The binder covers a patch of a basidiomycete cofilin made of a helical face and a neighbouring loop. The helical face offers greasy side chains and small alanines between positively charged residues, while the loop is polar and rich in charge. The binder is a nanobody, and residues are numbered sequentially along each chain, not by an antibody convention.

Target sequence: MYRLDRKSKYIIYAISDDSKEIVVEKVSEAQSYDDFLEDLPSGSCRYAVYDFEYCAEETEGKRNKLCFFTWSPDDAKIKNKMVYAASKRALREALVGIALEIQGTDASEVAYQTVLEKALKR

Starting nanobody: QVQLQESGGGLVQAGGSLRLSCAVSGITGPPSNMYWYRQAPGKQRELVAIITIGGYPAYADSAKGRFTISRDNTKNTVYLQMDNLKPEDTAVYYCNADYRGREYWGQGTQVTVSS

Computed backbone of the complex, before any changes:
Amino acid sequence: MYRLDRKSKYIIYAISDDSKEIVVEKVSEAQSYDDFLEDLPSGSCRYAVYDFEYCAEETEGKRNKLCFFTWSPDDAKIKNKMVYAASKRALREALVGIALEIQGTDASEVAYQTVLEKALKR
Amino acid sequence: QVQLQESGGGLVQAGGSLRLSCAVSGITGPPSNMYWYRQAPGKQRELVAIITIGGYPAYADSAKGRFTISRDNTKNTVYLQMDNLKPEDTAVYYCNADYRGREYWGQGTQVTVSS
């Protein structure tokens, strides 16, 4: 099952060592965005789904958008990047309810403010 | 026994095209990921293209826009269509496949692009 349940905040996916399948590496209930960012490793690619909570205006209630992340850090090996690039569509087509797609190669591209700005534009 | 056999290499003038094939035998179902690598004289082997079992491709920067990888899972064959070839594309091209947790390599096919 590739989707969040009611108790989880995010899922980290990895491609198995034999490259046969995309596997769930971690399911987390941690509420801090910084905890999520710490689970995106240097030197290695990942996918993630994050239930992104934000406020559009100070007087409105909180909103949520389900975000799909492609983490492809600049220091990952070329083969790792290409395997993740090719495999992305298979995972993405299995996911339901994705409102935003975020592609990140460094910390600035996945920073809280970067994702917030994209969430507010929709 | 799993075997990979490349074909379709040869000599071609710059700007020309070649289509490489790699047939996989000794298997009972299609490989998962399939790859094309190349190695030019005096250089390290480099990954050129990948295609997943579902047919989703990715390319190295040097191949984007000129090369197309495809596969036929009923024939267990992967292809590399190479267009607008340049002398820099001269190399031995190797087929590589992931099958049941193991990696298998072909013997390679020579591509030579003359100016």

At the outset, CDR2 and the framework residue L47 lie along the target's helical face, from K79 to A90. CDR1 meets the target's K20 and K79, and E103 in CDR3 forms a salt bridge with K79. Every structure and every verdict on binding here is computed, and none has been measured.

Each mutant is made from the working design, the best so far, and compared with it. Replacements are always in the nanobody, and the partners they touch belong to the target.

## Mutant 1: A58W+R100E+G101W

A58 in CDR2 rests against the target's A86, while R100 and G101 in CDR3 only graze K20 and D18, respectively. With all three replaced, predicted affinity decreases sharply, and the mutant is set aside. No reliable binding pose emerges. Tryptophan may be too bulky where an alanine sits close to the helix, but the charge reversal and the lost glycine could also be responsible.

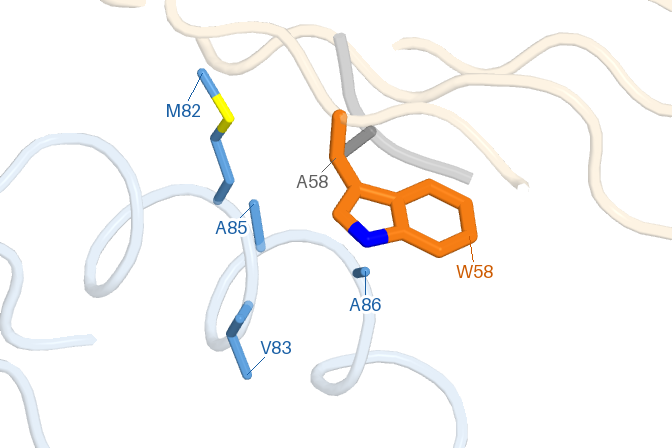
A58W is shown near the target's M82, V83, A85 and A86, with the old side chain gray, the new one orange and target residues blue. Here and below, any dashes link polar atoms that lie close in one sampled model; the text goes by what most predictions agree on, which may be fewer bonds.

## Mutant 2: Y56S+Y59D+D98T

Y56 lies against R89 and A90 and hydrogen bonds to E93. Y59 brushes M82, and D98 brushes D18 and S19. The combination is predicted to destabilize the complex severely and is dropped. The model cannot place this mutant with confidence. Losing the ring at 56 is a plausible cause, since serine covers far less surface, though its effect cannot be separated from the others.

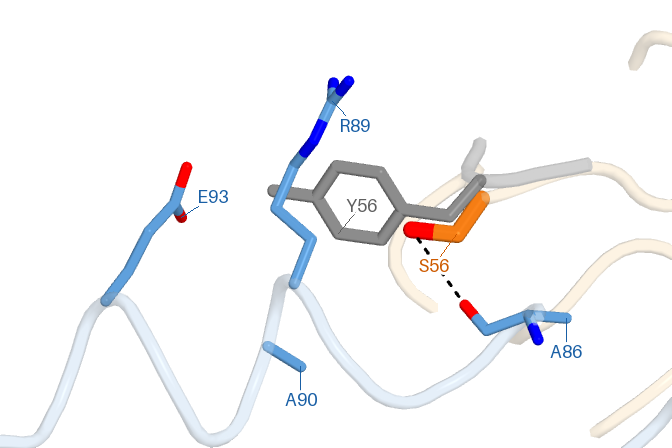
Y56S is shown with the target's A86, R89, A90 and E93.

## Mutant 3: Y35G

Y35, in CDR1, presses against the target's K79. The glycine mutant is expected to be a stronger binder and becomes the working design.

G35 makes no lasting contact, but the interface shifts around it. The nanobody's S32 now hydrogen bonds to the backbone of D18 and leans on S19, and N33 reaches V83. In exchange, I50 and T52 leave A86, and Y56 loses its bond to E93. The tyrosine may have been a wedge, whose removal lets CDR1 settle against the target's loop.

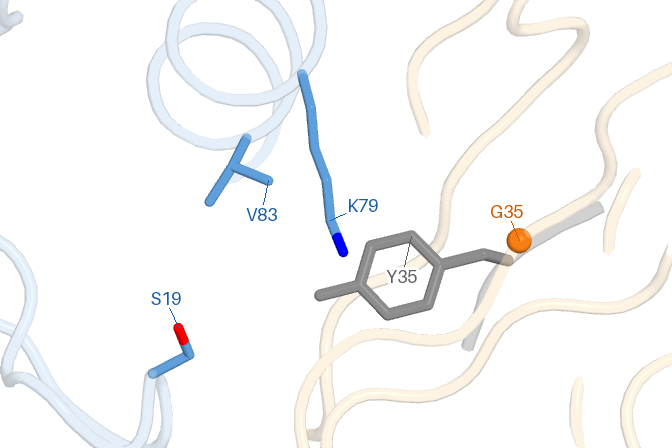
Y35G is shown with the target's S19, K79 and V83.

## Mutant 4: N33Y+P57A+G101R

N33 hydrogen bonds to S19 and touches V83, bridging the target's loop and helix. P57 skims A86, and G101 has no regular partner. Together the replacements are predicted to be very harmful, and none is kept. There is no trustworthy pose to inspect. A tyrosine might not fit the space that asparagine occupies, but it is not tested alone.

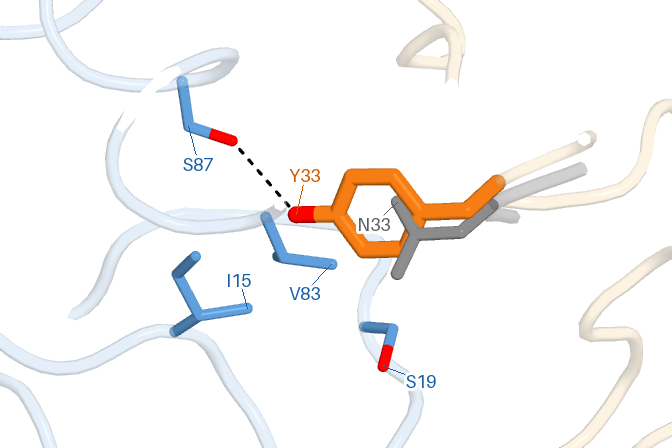
N33Y is shown among the target's I15, S19, V83 and S87.

## Mutant 5: I50Y+I53V+D98A

In the working design, I50 sits on M82 and V83, I53 lies against K20, and D98 forms a salt bridge with K79. This mutant is expected to be a much weaker binder and is discarded. Its position on the target is uncertain. Crowding at the hydrophobic centre, a shorter side chain beside K20 and the loss of a charge pair could each contribute.

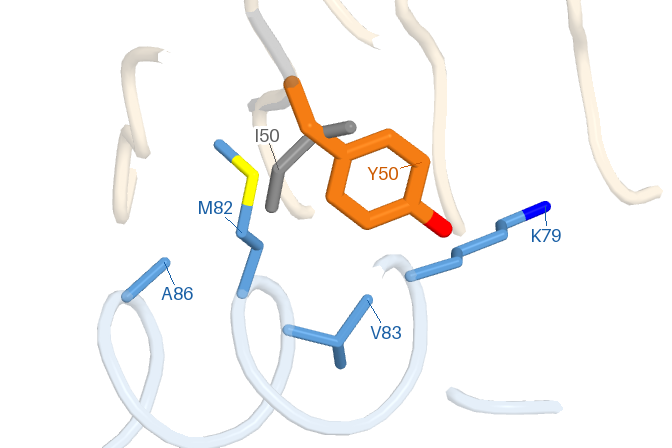
I50Y, with the mutant laid onto the earlier design's pose, is shown beside the target's K79, M82, V83 and A86.

## Mutant 6: S32N

S32 hydrogen bonds to the backbone of D18 and nestles against S19. With asparagine here, predicted affinity decreases steeply, so serine stays.

N32 keeps both interactions and adds contact with K20. Elsewhere, I50 trades V83 for K79, T52 regains A86, and I53 lets go of K20. The larger side chain may nudge the nanobody out of its seat, although these contacts do not readily explain so large a loss.

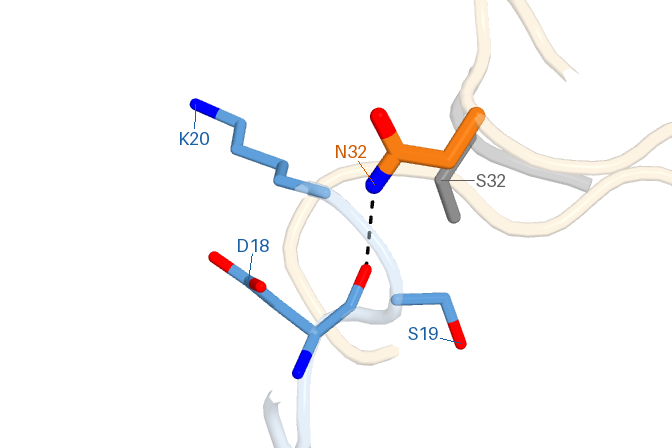
S32N is shown against the target's D18, S19 and K20.

## Mutant 7: P31Q

P31 in CDR1 has no persistent contact with the target. Glutamine in its place is predicted to destabilize the complex greatly and is not adopted. No dependable pose is found, and there is no lost contact at 31 to blame. Proline restricts the backbone, so it may hold the adjacent S32 and N33 in position.

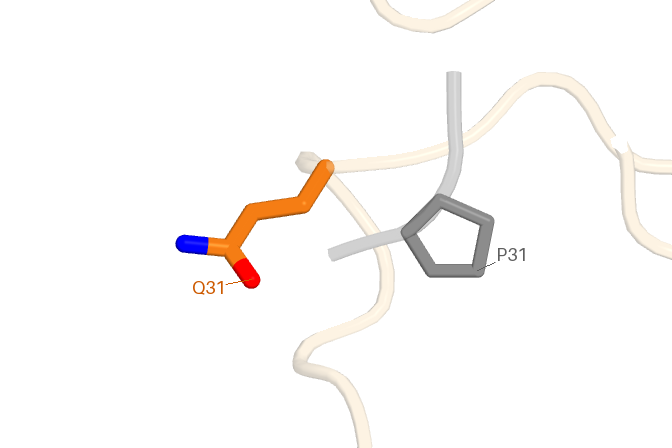
P31Q is shown with no target residue close enough to be drawn.

## Mutant 8: G54W

G54 in CDR2 has no side chain and no steady partner on the target. Tryptophan is predicted to stabilize the complex, and the replacement joins the working design.

W54 packs against E21 and I22 on one side and the helix residues S87 and A90 on the other, while T52 returns to A86. The broad indole ring probably fills a space between these two parts of the target, burying surface that glycine leaves open.

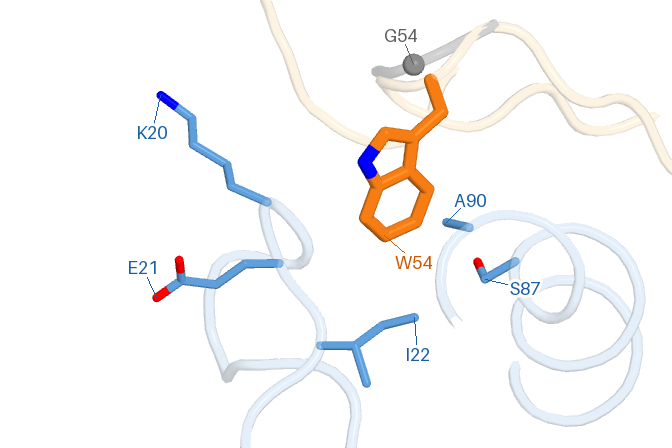
G54W is shown with the target's K20, E21, I22, S87 and A90.

## Mutant 9: W54G+P57A+D98E

W54 spans E21, I22, S87 and A90, P57 lightly touches A86, and D98 pairs with K79. Predicted affinity decreases for this trio, leaving the working design unchanged.

G54 loses the ring's contacts, and A57 still only skims A86. E98 keeps the salt bridge and gains a hydrogen bond to S19, while N33 loses its own bond to S19 and T52 leaves A86. Since mutant 8 isolates the predicted benefit of tryptophan, its removal is the likeliest cause.

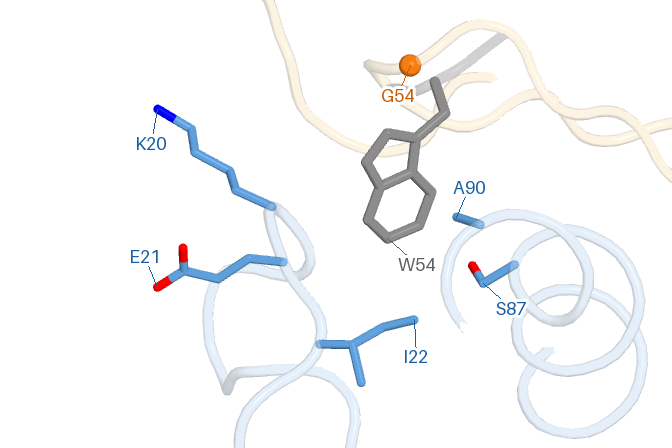
W54G is shown with the target's K20, E21, I22, S87 and A90.

## Mutant 10: T52N+Y56F+A58S

These CDR2 residues line the target's helix, with T52 on A86, Y56 on R89 and A90, and A58 now on M82. The set is predicted to be helpful, and all three replacements are carried forward.

N52 hydrogen bonds to S87 and to the backbone of A86. S58 bonds to the backbone of M82 and touches both M82 and A86. F56 keeps the tyrosine's packing, and W54 extends its contact to K20. Small polar groups seem to suit a helix whose short side chains leave its backbone accessible, though the gain belongs to the set as a whole.

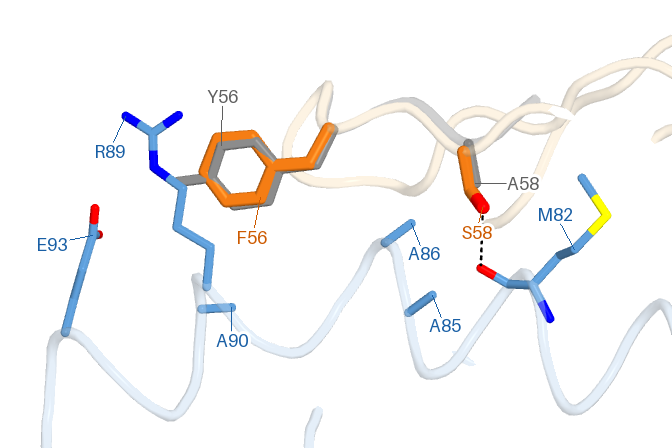
Y56F and A58S are shown along the target's M82, A85, A86, R89, A90 and E93.

## Mutant 11: W54L

W54 now contacts K20, E21, I22, S87 and A90. The leucine mutant is expected to be a far weaker binder, and tryptophan is retained. L54 manages only a glancing contact with A90, while I50 loses V83 and I53 loses K20. Hydrophobicity alone appears insufficient, as the site seems to need the reach and flat face of a large ring.

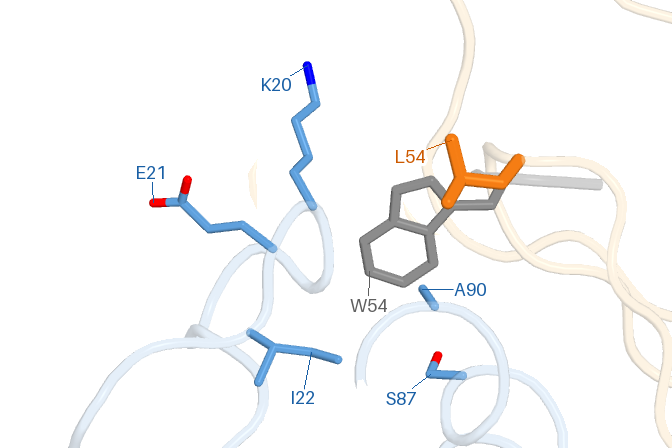
W54L is shown with the target's K20, E21, I22, S87 and A90.

## Mutant 12: Y59M

Y59 makes only marginal contact with M82. Methionine is predicted to be harmless but brings no advantage, so tyrosine remains. M59 touches M82 just as lightly, and I50 loses contact with K79. This position probably lies too near the rim for the exchange to matter.

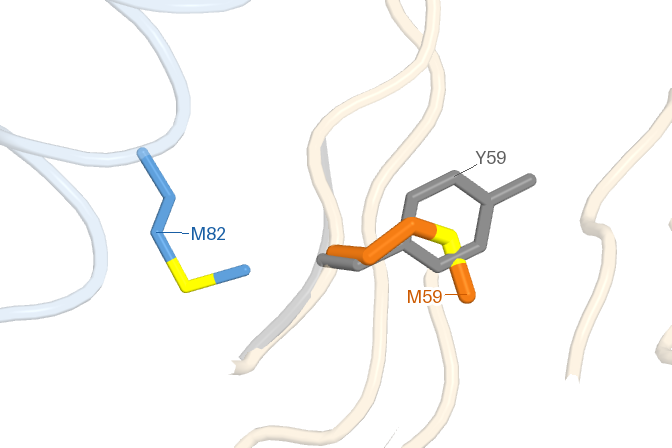
Y59M is shown beside the target's M82.

## Mutant 13: F56T

F56 rests on R89 and A90. Threonine here is predicted to be harmful and is not taken up. T56 touches A86 instead of those partners, and I50 slips off K79. A ring can lie along an arginine side chain and cover the adjacent alanine, which threonine is probably too short to do.

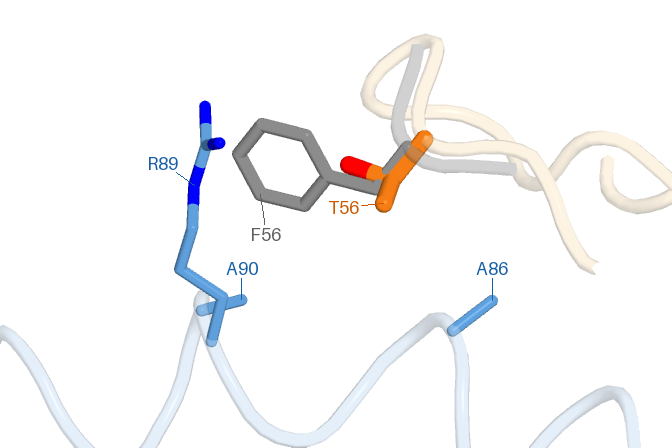
F56T is shown with the target's A86, R89 and A90.

## Mutant 14: W54T

The ring of W54 links the target's K20, E21 and I22 to S87 and A90. Exchanging it for threonine is predicted to destabilize the complex badly, and the working design stands. T54 finds no stable partner, N52 loses its bond to the A86 backbone, and F56 loses A90. Tryptophan may therefore both fill its own site and steady the rest of CDR2.

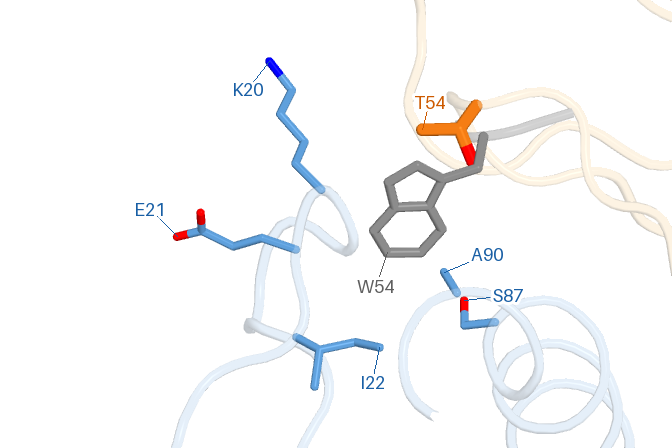
W54T is shown with the target's K20, E21, I22, S87 and A90.

## Mutant 15: F56Y

This replacement returns a hydroxyl to the ring that lies on R89 and A90. Predicted affinity is essentially unchanged, and phenylalanine is kept. Y56 packs in the same way and adds a hydrogen bond to E93, which may be worth little in competition with water. The tie also suggests that the gain in mutant 10 comes from T52N, A58S or both.

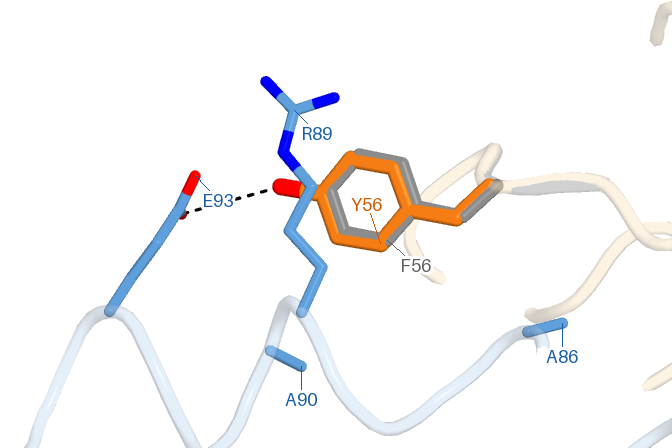
F56Y is shown with the target's A86, R89, A90 and E93.

## Mutant 16: P30G

P30 in CDR1 just grazes K20. Glycine is predicted to be neutral and is not carried forward. G30 has the same faint contact, so this proline, unlike P31, seems to contribute little to a binding-ready loop shape.

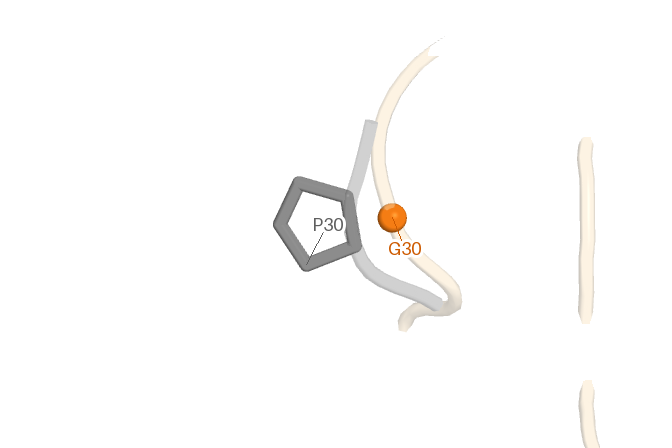
P30G is shown with no target residue near enough to be drawn.

## The resulting design

The best design is mutant 10, which differs from the start by Y35G+T52N+G54W+Y56F+A58S. It is expected to be a much stronger binder than the starting nanobody, and its interface is modelled with confidence.

Final nanobody: QVQLQESGGGLVQAGGSLRLSCAVSGITGPPSNMGWYRQAPGKQRELVAIINIWGFPSYADSAKGRFTISRDNTKNTVYLQMDNLKPEDTAVYYCNADYRGREYWGQGTQVTVSS

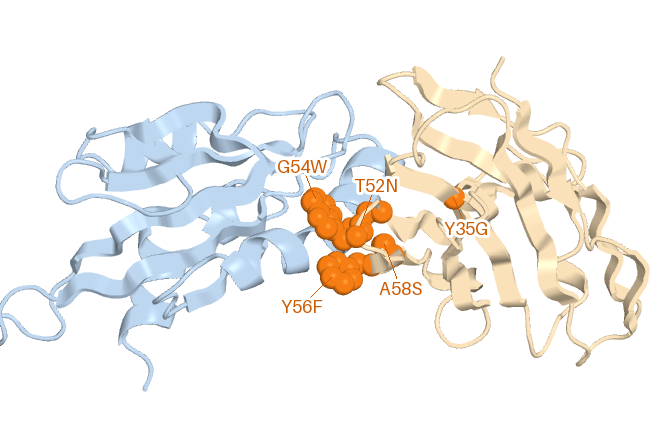
The whole final complex is shown with the target pale blue, the binder pale orange and the side chains that differ from the start as orange spheres.

## What this target wants

The predictions favor a binder that grips the helix and the neighbouring loop together, mainly through CDR2. Tryptophan at 54 spans the gap from the target's K20, E21 and I22 to S87 and A90, and an aromatic ring at 56, phenylalanine or tyrosine, covers R89 and A90. The aliphatic L47 and I50 cover the stretch from I78 to V83, and I53 rests on K20.

Polar residues complete the modelled fit. The nanobody's N52 and S58 hydrogen bond to the helix backbone, and S32 and N33 hold the target's D18 and S19. N96, D98 and E103 meet the target's K79 with a hydrogen bond and salt bridges, although their individual worth is untested.

The predictions prefer glycine to tyrosine at 35 and tolerate the changes tried at 30 and 59. They argue against smaller side chains at 54, losing the ring at 56, enlarging S32 to asparagine and exchanging P31 for glutamine. Bulky aromatics at 33, 50 and 58 also call for caution, though they fare poorly only in combinations where the cause cannot be isolated.